Designing a helical minibinder against ALG13

A surface that mixes hydrocarbon with charge poses a double problem: a binder must cover the greasy side chains without stranding polar groups away from water. The site considered here, on the UDP-N-acetylglucosamine transferase subunit ALG13, is such a surface, with leucines and tyrosines bordered by acidic residues on helices and connecting loops. The binding effects described below, like the structures behind them, were computed and not measured.

Target sequence: MAGLSVFVTVGTTHFDALIRAVVDEGTLAALQHKGYSKVTLQIGHGKFTPPEGEHQGVALSCFRLKPSVAEDFAAADLVVSHAGAGSCLEALQAGKPLVAVVNNTLMNNHQIELAEELANSGYCFFCYPETLQETIGKLDLSQLKPYAPGQPRLLAEYLDDVIRVGS

Starting binder: MFFDFQILFLLIVKVVRKMRRGEFDEEELRFLYDAVRDVIDDYYRSEDARGVDPDVRYAIRKLTEFAEFLKRILEELRRRRR

Backbone model:
Amino acid sequence: MAGLSVFVTVGTTHFDALIRAVVDEGTLAALQHKGYSKVTLQIGHGKFTPPEGEHQGVALSCFRLKPSVAEDFAAADLVVSHAGAGSCLEALQAGKPLVAVVNNTLMNNHQIELAEELANSGYCFFCYPETLQETIGKLDLSQLKPYAPGQPRLLAEYLDDVIRVGS
Amino acid sequence: MFFDFQILFLLIVKVVRKMRRGEFDEEELRFLYDAVRDVIDDYYRSEDARGVDPDVRYAIRKLTEFAEFLKRILEELRRRRR
Repeated sequence: MAGLSVFVTVGTTHFDALIRAVVDEGTLAALQHKGYSKVTLQIGHGKFTPPEGEHQGVALSCFRLKPSVAEDFAAADLVVSHAGAGSCLEALQAGKPLVAVVNNTLMNNHQIELAEELANSGYCFFCYPETLQETIGKLDLSQLKPYAPGQPRLLAEYLDDVIRVGS
Repeated sequence: MFFDFQILFLLIVKVVRKMRRGEFDEEELRFLYDAVRDVIDDYYRSEDARGVDPDVRYAIRKLTEFAEFLKRILEELRRRRR
């Protein structure tokens, strides 16, 4: 039976807590239970190198960096990403379900707020490394809205109101 | 290339709501300004984008006005720091 695949990415940053959370025995069991049998991890500049090979019925592989990860996004059935705006947008633009994971040590910035807003709007899931296993266990992709290109007319009309009122 | 109209819209709404509450964060406003400029600049670099959709042209015009609005706010914030 061909299983589903997960692409885990921290981009070009480091986020050992996410990588450790993904390969935790409980998280892998939750992924396997949801039908995911392959996890590819981009660990960036992280210090923790996850184990490779089969664990809990899930085939693990990792790499640090590539010239392009577009194929990794395209091949994935689920993306688990640090909550960086670039990675989150790349997943959504590729039409992939997304779990955005907050890096408490680096990211109390506006990119975390963006990932949170995407989740509040129904485009992705949002969690912390400490809650990743629970989030996977409750995962229901049917709750996600399709990510659509922006609506330029609505944006323009909104800005008309903002500029007119604010001036 | 990280920004499209949908993401930009979400960012703008969030920041405008903060400003309406009197919350002005210079780093956040600079980030938004740069994102707005990137979208505007990408549009004008692409001859095809300028010709394809009147709603896009309208949105770009309003984003340009909004960028000037943000620029004025950023200049005022820097002036107050000095």

The binder had 82 residues, and every target residue discussed is numbered 85 or above. The binder's first helix ran from the target's Leu89, Leu114 and Tyr147 toward Tyr158 and Val162. Its second helix touched His110, and its third lay along the stretch from Pro152 to Ile163. Each variant was made from the best design so far and compared with it.

The first variant, Leu11Tyr/Val56Trp, was less likely to bind, by the model. Binder Leu11 had rested against the target's Leu114, and Val56 against Pro152. Both replacements put large aromatic rings where smaller aliphatic groups had been, so crowding is plausible, but the variant could not be placed reliably enough to check. It was set aside.

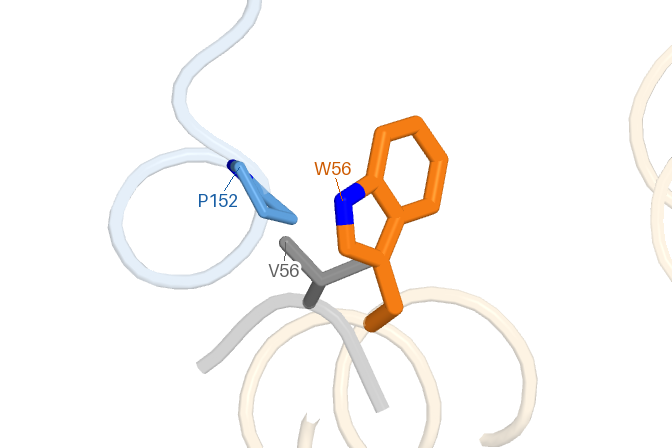
Val56Trp beside target Pro152, with the old side chain in gray, the new one in orange and the target's residues in blue. In every panel, a dashed line is a polar contact in that particular model; the text follows the consensus of the predictions, so the two can differ.

Gln6Ala/Ile7Met/Val16Leu/Glu27Asn left predicted affinity about the same. Ala6 stayed against the target's Tyr147 but lacked the glutamine's hydrogen bond to Tyr123. Met7 kept Leu89 and Leu114, lost Leu118, and met Tyr147 through a backbone hydrogen bond. Leu16 reached Tyr158 as well as Val162, while position 27 hardly engaged the target in either form. Gains and losses may have cancelled, and the starting design stayed.

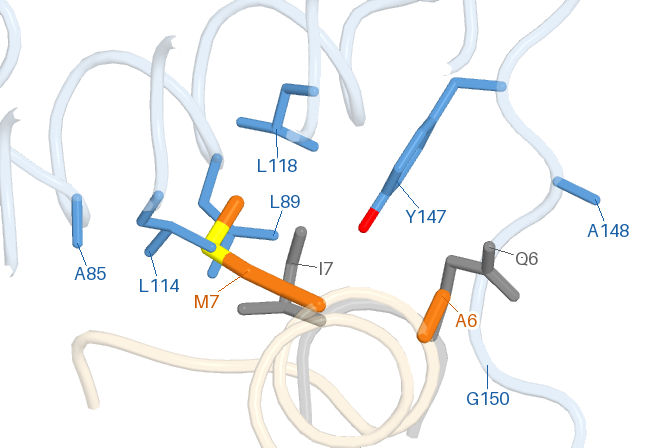
Ile7Met and Gln6Ala, shown with target residues including Leu89, Leu114, Leu118 and Tyr147.

With Phe9Tyr/Leu63Lys, the modelled interaction got much weaker. Binder Phe9 had sat among the target's Leu154, Leu155 and Tyr158, and Leu63 against Leu155 and Leu159. No dependable structure emerged, but burying a hydroxyl and a charge in this nonpolar patch would probably be costly. Either replacement could have been responsible, and neither was kept.

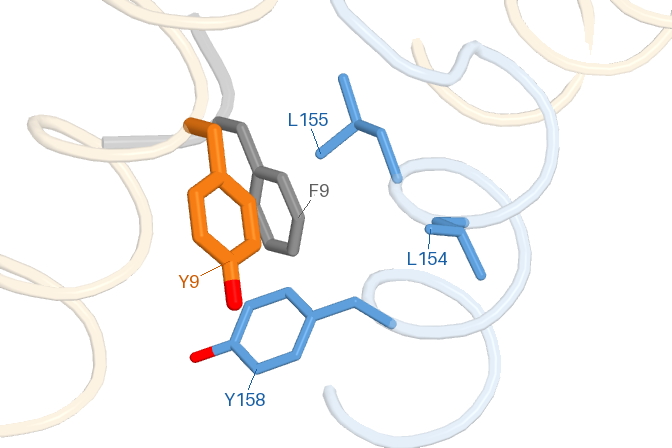
Phe9Tyr with target Leu154, Leu155 and Tyr158.

Phe5Leu/Lys14Asp was expected to hurt binding, and was dropped. The binder's Phe5 ring had covered Gly150, Pro152 and Leu155, and Lys14 had lain against the target's Glu113. The new arrangement was uncertain. Leucine offers less flat surface than phenylalanine, and aspartate would bring a negative charge toward a glutamate, so both are suspects.

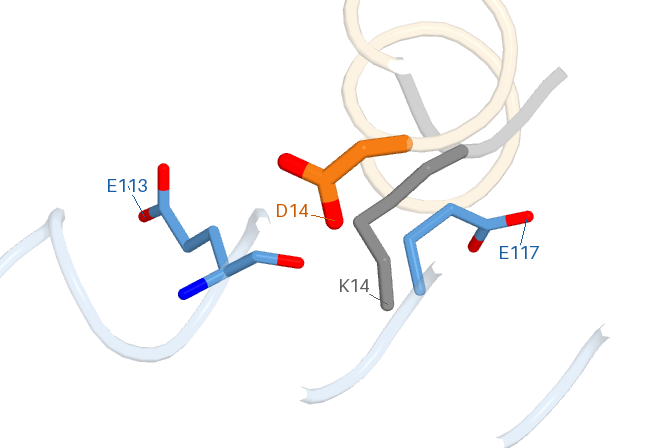
Lys14Asp near target Glu113 and Glu117.

Predicted affinity decreased with Gln6Ser/Phe31Leu, which was also discarded. Binder Gln6 had hydrogen-bonded to Tyr123, and Phe31 had leaned on the target's His110. The model gave no trustworthy placement. Since the earlier alanine variant had lost the Tyr123 bond without an overall penalty, removal of the ring at 31 is a tempting explanation, though an unproven one.

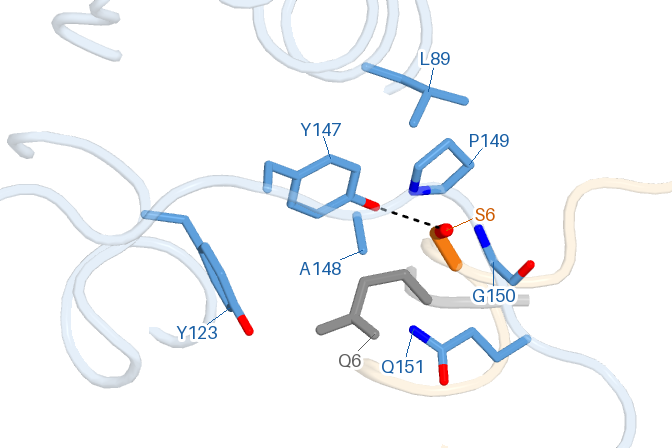
Gln6Ser with target Tyr123 and the segment from Tyr147 to Gln151.

Lys14Arg/Glu28Leu made the modelled interaction much stronger. Where the binder's lysine had only packed against Glu113, Arg14 formed salt bridges with the target's Glu113, Glu116 and Glu117 and hydrogen-bonded to the Glu113 backbone. A guanidinium group spreads its charge over several hydrogen-bond donors, which suits a cluster of carboxylates. Meanwhile, binder Glu28 had held a negative charge close to Glu113, and Leu28 removed it while packing against both Glu113 and His110. Both changes probably improved the electrostatic match. This became the best design so far.

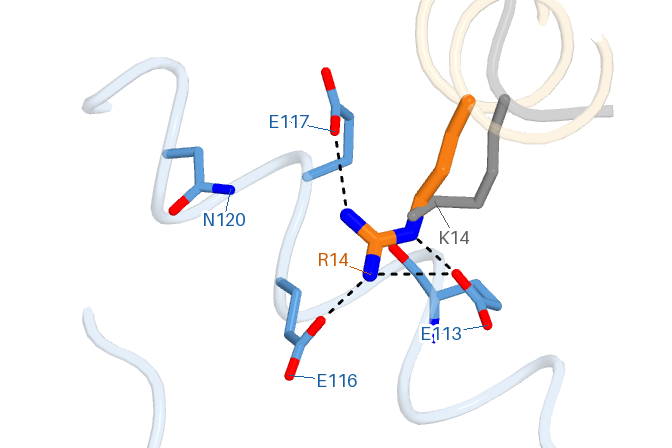
Lys14Arg among target Glu113, Glu116, Glu117 and Asn120.

On that new background, Val13Phe/Asp55Gln made little difference to predicted affinity. Phe13 touched the target's Tyr158, as valine had. Gln55 gave up the aspartate's salt bridge to Arg153 and only grazed that residue and Pro152. Other contacts, including a salt bridge from binder Arg17 to target Glu117, may have compensated. The pair was not adopted.

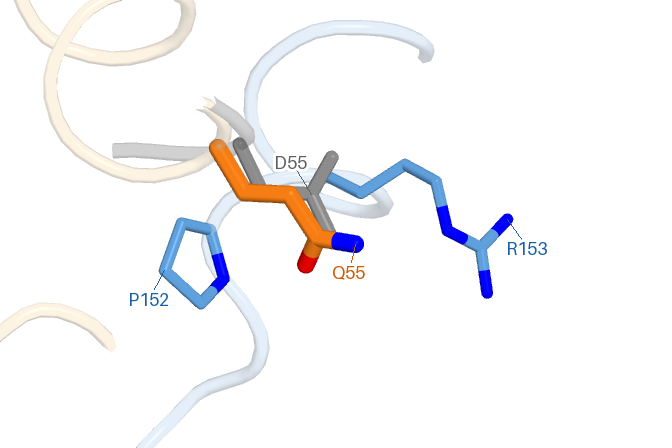
Asp55Gln beside target Pro152 and Arg153.

Ala59Pro/Glu65His was expected neither to help nor to hurt, and was likewise left behind. Binder Pro59 added contact with Ala156 to the existing one with Pro152, but neighbouring Val56 lost its hold on Pro152. His65 removed a negative charge near the target's Asp160 and merely brushed Val165. Relieving a like-charge pairing evidently did not guarantee a net gain.

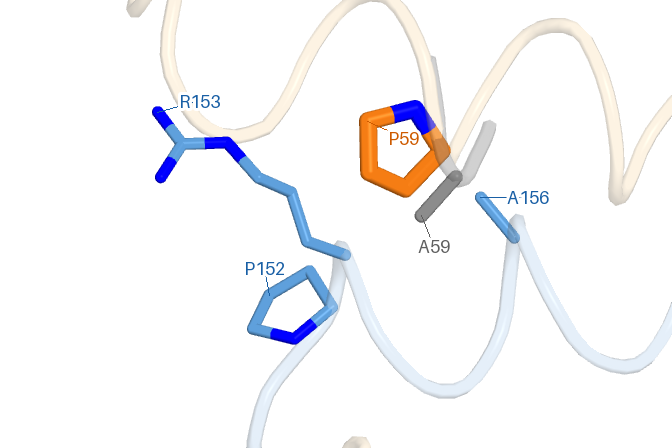
Ala59Pro with target Pro152, Arg153 and Ala156.

Ile12Tyr/Phe31Leu was far less likely to bind, by the model, and was not retained. Binder Ile12 had fitted against the target's Tyr158 and Leu159, where a long, polar-tipped ring may be hard to accommodate. The contact between Phe31 and His110 was altered too. With no reliable complex to inspect, the cause stayed open, although leucine at 31 had now appeared in two unfavorable variants.

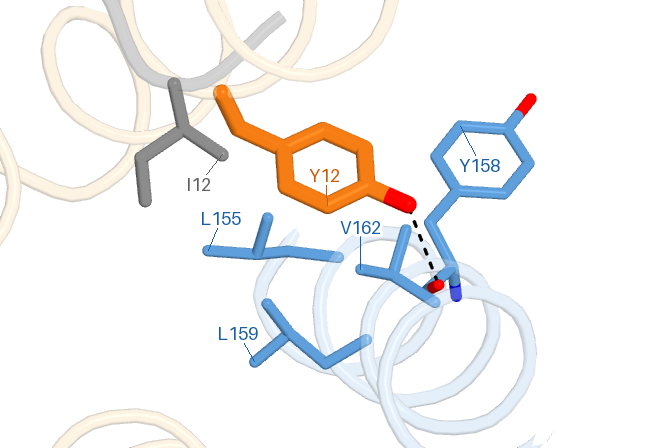
Ile12Tyr with target Leu155, Tyr158, Leu159 and Val162.

Arg14Lys/Leu63Phe sharply decreased predicted affinity. Back as lysine, binder residue 14 kept only its packing on Glu113 and lost the salt bridges and backbone hydrogen bond. Phe63 touched the same Leu155 and Leu159 as before, but nearby binder residues Phe5, Phe9 and Lys62 each lost a contact, perhaps displaced by its bulk. The result supported arginine at 14 without isolating it, and the best design so far stood.

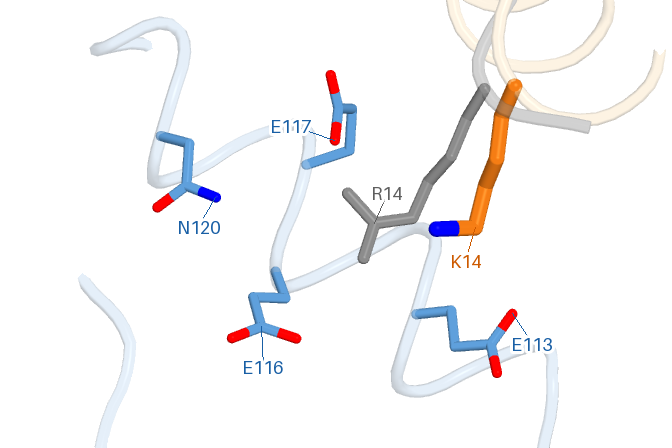
Arg14Lys facing target Glu113, Glu116, Glu117 and Asn120.

The modelled interaction also became much weaker with Arg17Asn/Phe31Ala, so neither was carried forward. Binder position 17 had no persistent target contact before or after. Ala31 still touched His110, but a methyl group covers far less of an imidazole than a ring does. That loss is a reasonable explanation, though removing positive charge near the acidic helix may have contributed. Farther away, the binder's Phe3 and Asp4 lost contact with Ala85 and Leu89, respectively.

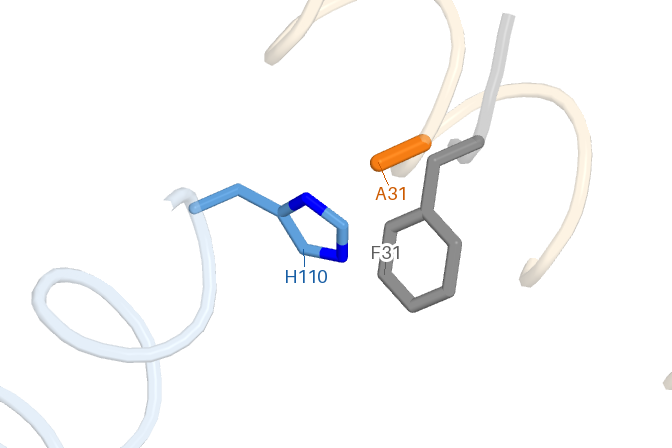
Phe31Ala next to target His110.

Phe3Leu/Asp4Ala/Glu27Asp/Leu63Ile was expected to hurt considerably. Binder Asp4 had hydrogen-bonded to the target's Gln93 and Tyr147, whereas Ala4 scarcely reached Tyr147. Residue 3 moved from Ala85 over to Gln93 and Tyr147. Asp27 remained peripheral, and Ile63 kept the leucine's partners. Loss of the aspartate's polar anchor seems the likeliest cause, and the set was discarded.

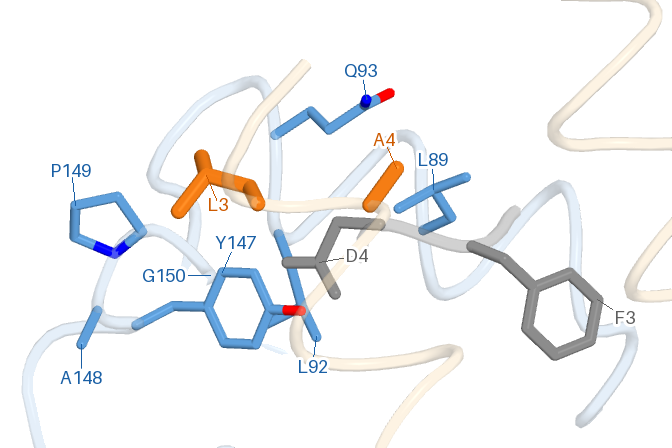
Phe3Leu and Asp4Ala, with the old binder laid onto the new pose, near target Leu89, Gln93 and Tyr147.

Predicted affinity increased with Phe2Asn/Phe9Leu/Phe31Tyr/Leu63Ala. Binder Asn2 stayed against Gly86, and Tyr31 kept a ring on His110. Leu9 retained Leu155 and Tyr158 but let go of Leu154, and Ala63 made only glancing contact with Leu159. Elsewhere, binder Ile7 gained contact with Leu114. These contacts do not readily explain the improvement, although smaller side chains at 9 and 63 may have let the helices settle more comfortably. All four replacements entered the best design so far.

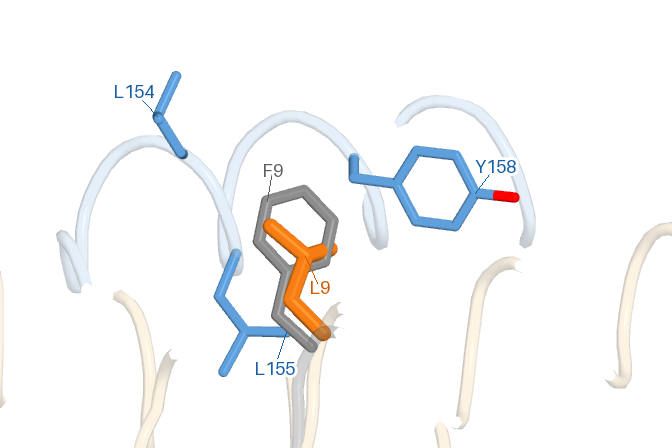
Phe9Leu with target Leu154, Leu155 and Tyr158.

Phe5Tyr/Tyr58Trp was expected to help further. Binder Tyr5 preserved the ring's contacts with Gly150, Pro152 and Leu155. Trp58 stayed on Ala156 and traded the tyrosine's hydrogen bond to Asp160 for packing against Glu157. The broader indole may have covered the target helix better, but the two effects could not be separated. Both were carried forward.

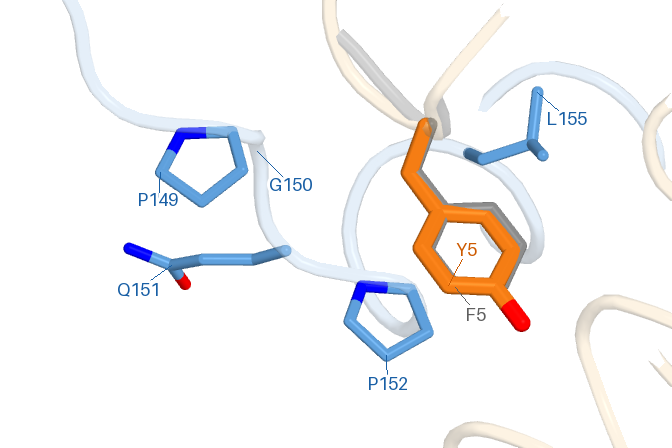
Phe5Tyr beside target Leu155 and the segment from Pro149 to Pro152.

Leu10Ile/Arg20Asn/Leu28Ile/Phe66Leu left the binder much less likely to bind, by the model. Ile10 kept the target's Tyr123 and added Glu117, Ile28 still packed on His110 and Glu113, and position 20 made no lasting contact either way. The clearest loss was at binder position 66, where leucine hardly reached the Leu159 and Ile163 that phenylalanine had covered. Binder Asn2 and Asp4 also lost packing contacts, and the two beta-branched isoleucines may have suited their helices less well. None of these replacements was kept.

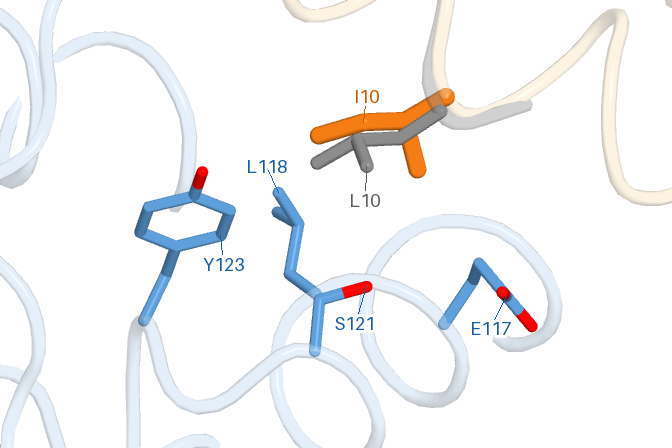
Leu10Ile with target Glu117, Leu118, Ser121 and Tyr123.

The best design overall therefore carried Phe2Asn/Phe5Tyr/Phe9Leu/Lys14Arg/Glu28Leu/Phe31Tyr/Tyr58Trp/Leu63Ala. Its predicted affinity was far higher than that of the start, and its interface was modelled with confidence.

Final binder: MNFDYQILLLLIVRVVRKMRRGEFDEELLRYLYDAVRDVIDDYYRSEDARGVDPDVRWAIRKATEFAEFLKRILEELRRRRR

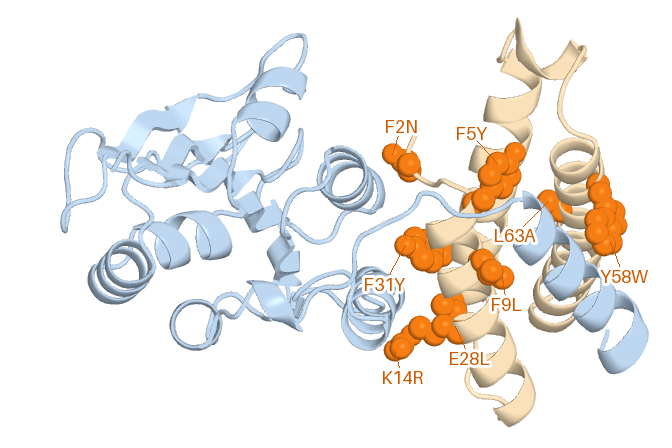
The whole final complex, with the target in pale blue, the binder in pale orange and the side chains that differ from the start as orange spheres.

The predictions favor a binder that answers the target's Glu113, Glu116 and Glu117 with arginine at 14 and an uncharged leucine at 28. They favor aromatic rings at 31 against His110, at 5 against Pro152, at 58 against Ala156, and at 66 against Leu159 and Ile163. The nonpolar patch around Leu155, Tyr158 and Leu159 appears to suit moderate aliphatic side chains at 9 and 12, with alanine sufficient at 63, while aspartate at 4 supplies hydrogen bonds to Gln93 and Tyr147. The changes to avoid, by the model, are negative charge facing the glutamates, bulky or polar groups pushed into the nonpolar patch, and removal of those rings or the aspartate. Because replacements always came in groups, each of these preferences remains an inference.